Q: What chemical problem does this site on the HMA domain-containing protein from a Pseudomonadota bacterium pose for an antibody Fv?

A: It spans helix and strands, with arginines close to acidic residues. A binder must pair with charges of both signs while covering the nonpolar surface between them. The structures and effects described here are computed, with outcomes taken from interface scores rather than experiment.

Q: The target sequence is: MRAVVIAISGMNNAAVARSVRSALELIRGVQDVEVRPQSAEAHVRFDPELVDDWQLCRAVQAVGCRGELRT

The starting Fv is: VH: EVQLVESGGGLVQPGGSLRLSCAASGFTINNYRIHWVRQAPGKGLEWVASINAVFGLTSYADSVKGRFTISADTSKNTAYLQMNSLRAEDTAVYYCARLRRGVGGGGGGGYPFDYWGQGTLVTVSS VL: DIQMTQSPSSLSASVGDRVTITCRASQSIDDYLAWYQQKPGKAPKLLIYSDTYLQSGVPSRFSGSRSGTDFTLTISSLQPEDFATYYCQQTDLTLPITFGQGTKVEIK

The two are predicted to dock like this:
């Protein structure tokens, strides 16, 4: 299991935050997601054998947001 | 069998401190979010605090922010609520509850509390 | 912040009656709503999640429905064990966790 933090731009209201959470939770290999709109972040725990961190960022982008992994 | 057992309630004076425990069995608390919800005598349910031990993330209701601290000891499979600067309005039955997980299919539903402990009474009185 | 307003605050009913309880959210929460039953001296018990889904072991006489931000819990034929207080809760984790104030269902 890996855990990452994704900085999210464009997450401006509760409906968008729900969409970000749902899009991440639906990915095979994602185990837990916590979206924090106040800090513009998503915390994601996932199985790196099933999903990579680029797929997580693309799911955020598909919702209409911009996601950037924090180092 | 999933169980949550609260302990540590009692009678305390205003300004005092108390630590509640929530011992979990039948699941690993590191895999779930644990919440405290309280109920004043004759009143409704009020959310108090939550912990996600995986990410080290906590959240608090405004009414307790700065006075209460939620924590977890994963080696003991137990969550805690440290309550400081207690007030009469903190008098309540305190429940711990587990947030249901939706993985790979939890879709659009949100996450309710699927298991609750039986509660522990805290009375703040002179 | 979000408010969850239940009505009525209490009601009296007889065994066999159809009972409806409403919960209004002050803003859109999609179907992110749960219903709980609580008997005196006991912890709350989950009945319905995601607006309409019955928790395992809950009798089919319980149902949930929604119109916009108005949510309804229906008990189609009230049984003696259904006399309790019922709470709604919004379950959107991006909003503060909030319960309705409760509806007490009493024997007539």
């Amino acid at each position: 299991m890996r855990a990452v933090v994704i900085a999210i731009s464009g997450m401006n209201n509760a409906a968008v935050a729900r969409s970000v959470r749902s899009a991440l939770e639906l990915i095979r290999g994602v185990q837990d997601v916590e979206v924090r709109p106040q800090s513009a972040e998503a915390h994601v725990r996932f199985d790196p054998e099933l999903v990579d961190d680029w797929q997580l960022c693309r799911a955020v982008q598909a919702v209409g947001c911009r996601g950037e992994l924090r180092t | 069998e999933v169980q949550l057992v609260e302990s540590g309630g009692g009678l305390v004076q205003p300004g005092g401190s108390l630590r509640l425990s929530c011992a979990a069995s039948g699941f690993t608390i590191n895999n779930y979010r644990i919440h405290w919800v309280r109920q004043a005598p004759g009143k409704g349910l009020e959310w108090v605090a939550s912990i996600n031990a995986v990410f080290g993330l906590t959240s608090y209701a405004d009414s307790v922010k700065g006075r209460f601290t939620i924590s977890a000891d994963t080696s003991k499979n137990t969550a805690y609520l440290q309550m400081n600067s207690l007030r009469a309005e903190d008098t309540a039955v305190y429940y711990c509850a587990r947030l249901r997980r939706g993985v790979g299919g939890g879709g659009g539903g949100g996450y309710p509390f699927d298991y609750w402990g039986q509660g522990t009474l805290v009375t703040v009185s002179s | 912040d979000i408010q969850m307003t239940q009505s009525p605050s209490s009601l009296s009913a007889s065994v066999g009656d159809r009972v409806t309880i409403t919960c209004r959210a002050s803003q859109s929460i999609d179907d992110y709503l749960a219903w709980y039953q609580q008997k005196p001296g006991k912890a709350p018990k989950l009945l319905i999640y995601s607006d309409t889904y019955l928790q395992s072991g809950v009798p089919s006489r319980f149902s949930g429905s929604r119109s916009g931000t108005d949510f309804t819990l229906t008990i189609s034929s009230l049984q003696p064990e259904d006399f309790a207080t019922y709470y709604c809760q919004q379950t959107d984790l991006t909003l503060p966790i909030t319960f309705g104030q409760g509806t007490k269902v009493e024997i007539k």

How does it sit on the target?

A: Numbering runs sequentially along each chain, and binder residues are marked VH or VL. VH covers the strands, with VH F55 against target H43, V44 and R45, and VH R33 pairing with target D32 and E34. On the helix, VL D30 and VL D92 pair with target R18.

Q: What comes of F to W at VH position 55, with L to V at VL position 95?

A: This variant is inferior by the score. VH F55 lies across the strands and VL L95 rests on target A14 in the parent, but the variant has no reliable pose. Tryptophan may be too bulky, though either substitution could be responsible.

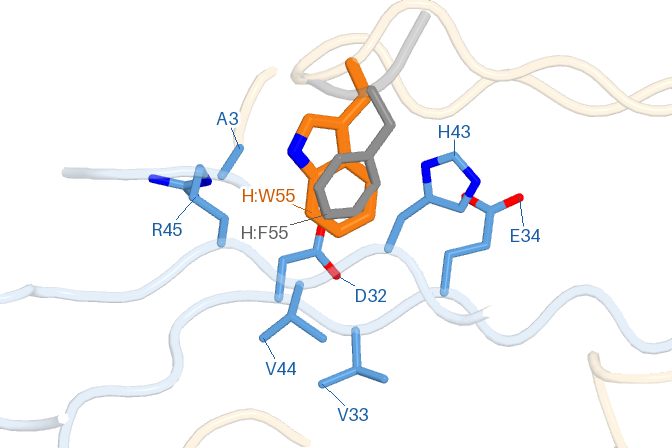
VH F to W at position 55 near target D32, E34, H43 and R45, with the old side chain gray, the new one orange and target residues blue. These views use one predicted model apiece and draw its polar contacts as dashes; only those that persist from model to model count as bonds in the text.

Q: And F to V at VH position 55, with L to Y at VL position 95?

A: The calculation disfavors it. Again the binding mode is uncertain. Valine would cover less of the strands than phenylalanine, but tyrosine's effect cannot be separated out.

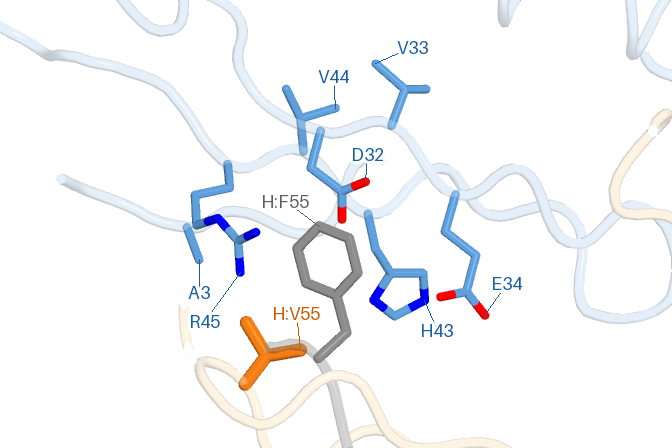
VH F to V at position 55, beside target D32, E34, H43 and R45.

Q: What about T to Y at VH position 58, with D to E at VL position 30?

A: The pair is predicted to be tolerated, without gain, so the parent stays. VH 58 still hydrogen-bonds to target R36 through its backbone, which needs no particular side chain. The longer acid at VL 30 keeps the salt bridge to target R18.

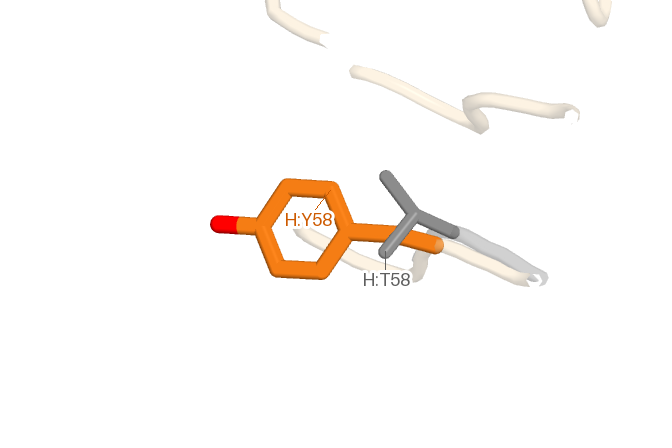
VH T to Y at position 58, with no target residue near enough to show.

Q: How do R to G at VH position 101 and G to W at VH position 104 fare?

A: They are predicted to be damaging. In the parent, VH R101 hydrogen-bonds to the target Q31 backbone and VH G104 grazes target E25. With no dependable new pose, the lost arginine and the added bulk are both possible causes.

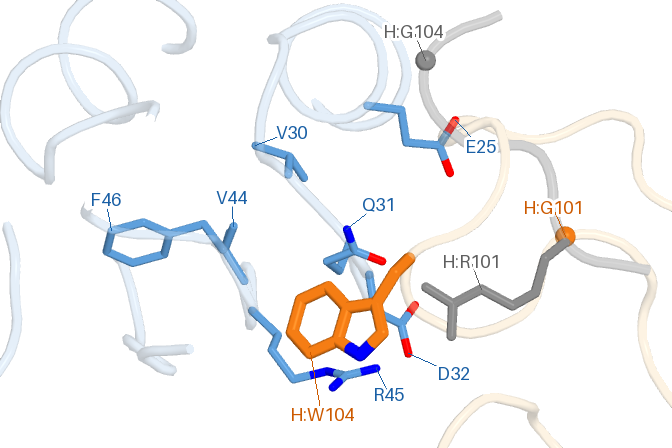
VH G to W at position 104 and R to G at position 101, overlaid on the parent's pose near target E25, Q31, D32 and R45.

Q: What does S to E at VL position 28 do?

A: The score is essentially unchanged, and the parent is kept. Like serine, glutamate only brushes target R18, so the opposite charges form no salt bridge.

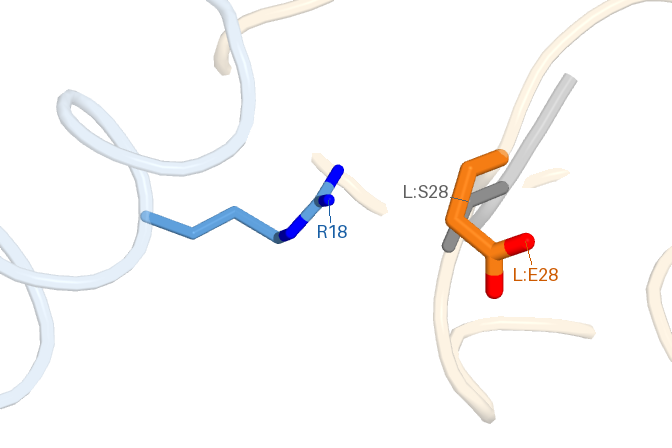
VL S to E at position 28, near target R18.

Q: What about three VH substitutions: L to H at position 57, G to M at position 107 and Y to K at position 111?

A: The variant is predicted to bind more weakly. The parent's VH L57 lies against target E34, R36 and H43, VH G107 skims target E25 and L26, and VH Y111 contacts target R21 and E25. No trustworthy pose emerges to show which change matters.

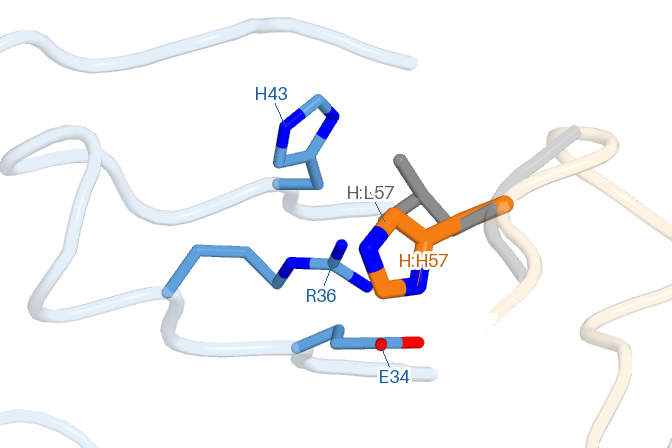
VH L to H at position 57, overlaid on the parent's pose beside target E34, R36 and H43.

Q: And L to E at VL position 95 alone?

A: It is far superior by the score and becomes the parent. Leucine rests on target A14, whereas glutamate lightly touches target R36 and Q38. Elsewhere, VH R101 takes over the salt bridge to target D32 from VH R33. Attraction to target R36 and this rearrangement may both contribute.

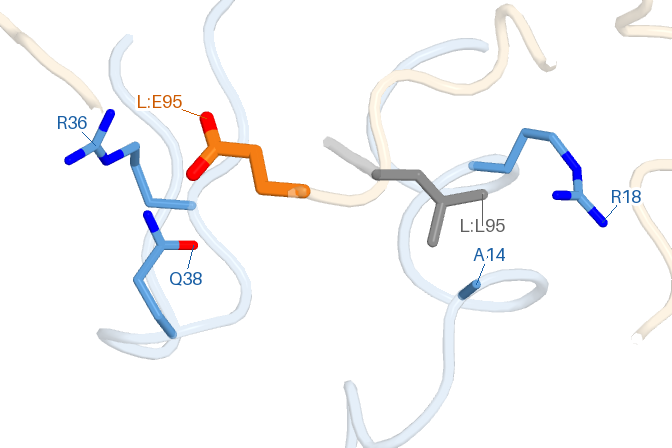
VL L to E at position 95, with target A14, R18, R36 and Q38.

Q: What happens with L to D at VL position 93?

A: The calculation disfavors this variant. Aspartate trades leucine's packing against target R21 for a salt bridge to it, while VH R33 stops packing against target E34. In this setting, the new charge pair apparently does not repay what is lost.

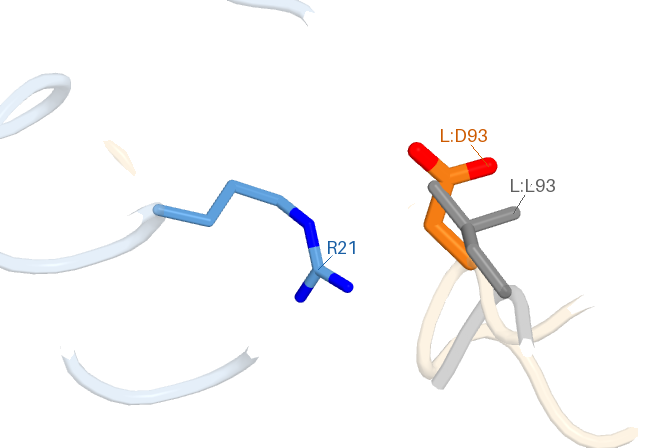
VL L to D at position 93, beside target R21.

Q: And N to D at VH position 31?

A: It is predicted to be severely damaging. Asparagine only skirts target D32 and R45, while aspartate forms a salt bridge with the latter. However, VH R101 loses its pairing with target D32 and sits near the like charge of target R45. The acid seems to upset the surrounding charge network.

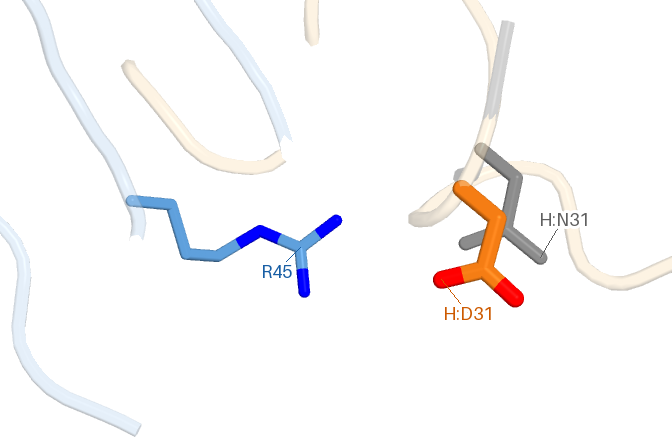
VH N to D at position 31, beside target R45.

Q: What of F to G at VH position 55, with Y to D at VH position 111?

A: Much weaker binding is predicted. One ring that covers the strands and another that contacts target R21 and E25 both disappear, and no pose is credible. Lost packing is a plausible cause, as is an acid near target E25.

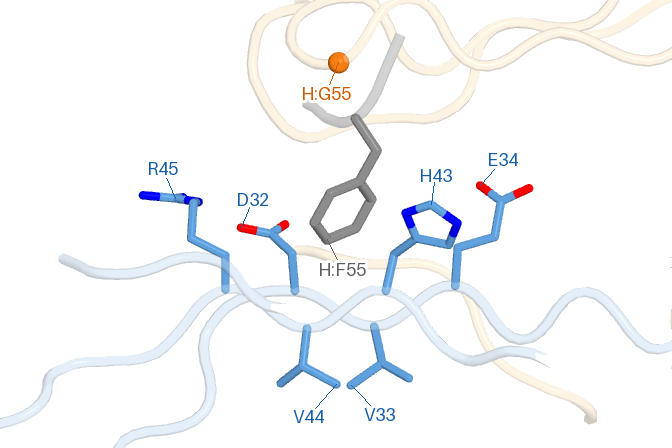
VH F to G at position 55, overlaid on the parent's pose near target D32, E34, H43 and R45.

Q: How does I to R at VL position 29 compare?

A: It is inferior by the score. Isoleucine grazes target R18, whereas arginine makes a backbone-to-backbone hydrogen bond with target A14 in a shifted pose. That shift probably carries the cost, since VH R33 loses its bond to target V33 and VH R101 lets go of target Q31 and D32.

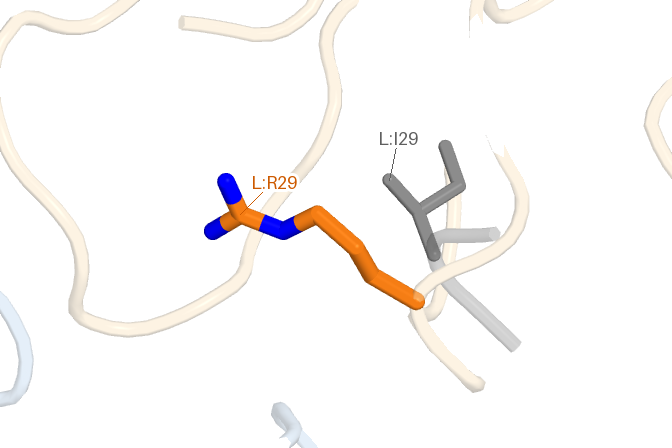
VL I to R at position 29, with the parent overlaid on the new pose and no target residue within drawing range.

Q: What about L to A at VH position 99, with T to S at VL position 52?

A: The calculation favors this variant, making it the parent. Neither position steadily touches the target before or after, so the contacts do not explain the gain.

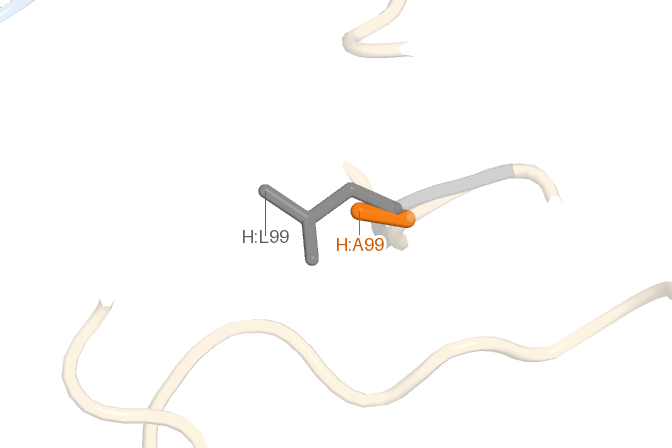
VH L to A at position 99, with no target residue nearby to draw.

Q: And R to Y at VH position 101, with D to Y at VL position 92?

A: This variant is strongly disfavored by the calculation. VH 101 gives up target Q31 and D32, and VL 92 loses salt bridges to target R18 and R21. The pose shifts, leaving VL Y92 against target N13, A14 and P37. That packing seems a poor exchange for the charge pairs.

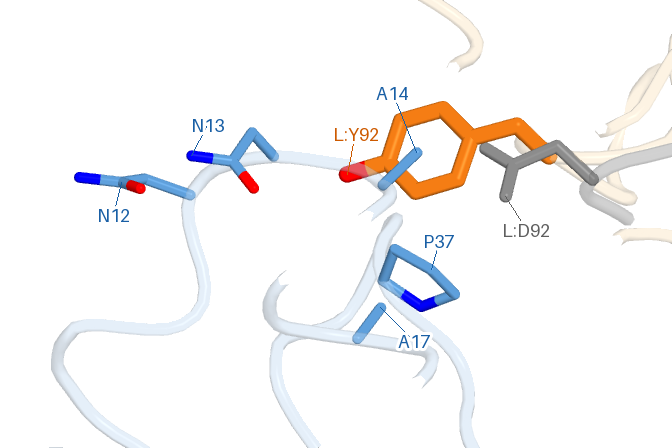
VL D to Y at position 92 near target N13, A14 and P37, with the parent overlaid on the new pose.

Q: What if R to Y at VH position 101 comes with V to I at VH position 54?

A: The result is far inferior by the score. Tyrosine lies against target D32 without arginine's salt bridge, and VH 54 keeps target D32 but loses target R45. Every replacement of VH R101 so far fares worse, suggesting that it matters, though none is made alone.

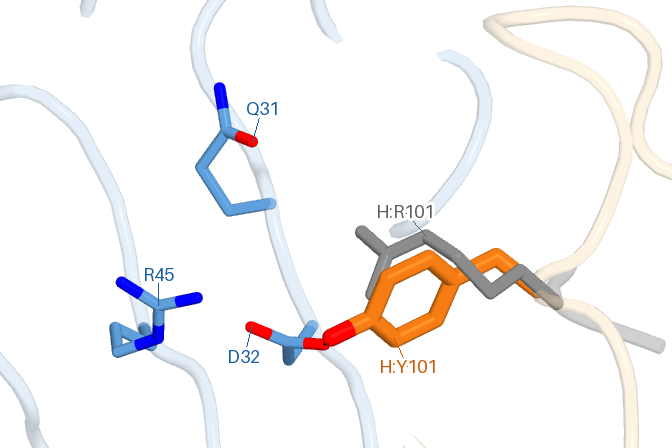
VH R to Y at position 101, with target Q31, D32 and R45.

Q: How about N to I at VH position 52, V to N at VH position 103 and D to Q at VL position 92?

A: Together they are predicted to be highly damaging. Isoleucine cannot make the side-chain hydrogen bond of VH N52 to target E34, and glutamine lacks the charge that pairs with target R18 and R21. VH V103, which lies against target E25, V30 and Q31, turns polar. The pose is unresolved, and so is each substitution's share.

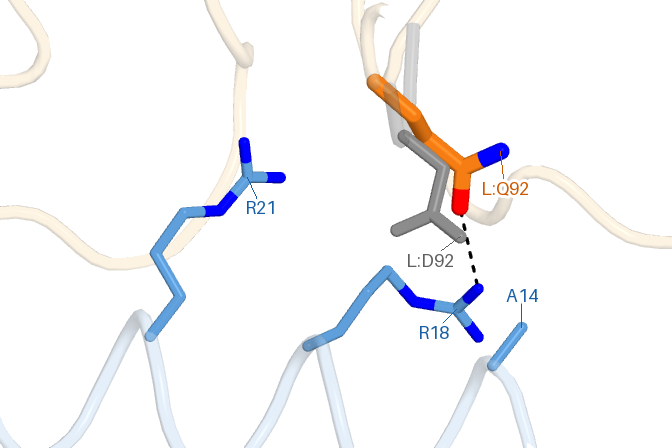
VL D to Q at position 92, near target A14, R18 and R21.

Q: What comes of N to S at VH position 30, with L to D at VL position 93 and P to F at VL position 96?

A: The combination is predicted to be advantageous and is carried forward. None of these positions holds a steady target contact in either design. VH N31 gains a hydrogen bond to target R45 and VL D30 settles against target R18, while other contacts lapse, so the effect is probably indirect.

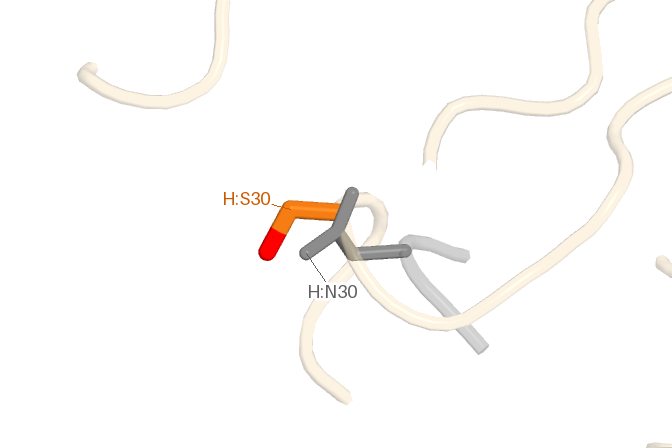
VH N to S at position 30, with no target residue close enough to appear.

Q: And the reversion, D to L at VL position 93?

A: It is predicted to bind more weakly. Leucine brushes target A17, R21, V35 and P37, where aspartate makes no lasting contact, and VL T94 leaves target R21. Aspartate is thus preferred here although disfavored earlier, so its value appears to depend on the other substitutions.

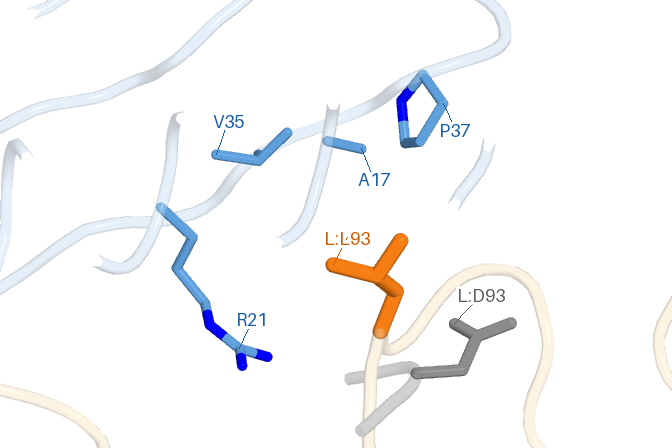
VL D to L at position 93, with target A17, R21, V35 and P37.

Q: Which design is best overall?

A: The one that adds VH S30 and A99 and VL S52, D93, E95 and F96 to the start. It is far superior to the start by the score, with a confidently modelled interface in which VL E95 forms a salt bridge with target R36.

Its sequence is: VH: EVQLVESGGGLVQPGGSLRLSCAASGFTISNYRIHWVRQAPGKGLEWVASINAVFGLTSYADSVKGRFTISADTSKNTAYLQMNSLRAEDTAVYYCARARRGVGGGGGGGYPFDYWGQGTLVTVSS VL: DIQMTQSPSSLSASVGDRVTITCRASQSIDDYLAWYQQKPGKAPKLLIYSDSYLQSGVPSRFSGSRSGTDFTLTISSLQPEDFATYYCQQTDDTEFITFGQGTKVEIK

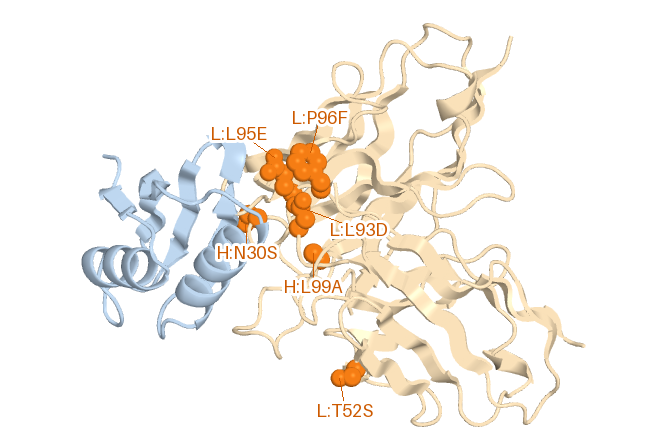
The whole final complex, with the target pale blue, the binder pale orange and side chains that differ from the start as orange spheres.

Q: What does this target want from a binder?

A: The predictions favor acids at VL 95, facing target R36, and at VL 92, facing target R18 and R21. They favor arginine at VH 101 for target D32, and phenylalanine at VH 55 across the strands. The evidence is clearest for VL 95, since the other three change only in combinations. In the modelled interface, VH R33 and VH N52 also hold target E34, VH L57 adds nonpolar cover, and VH Y111 hydrogen-bonds to target E25.

The calculations argue against aspartate at VH 31, arginine at VL 29, and combinations that strip out the aromatic rings or charge pairs. A new salt bridge is not favored in itself when neighboring contacts suffer.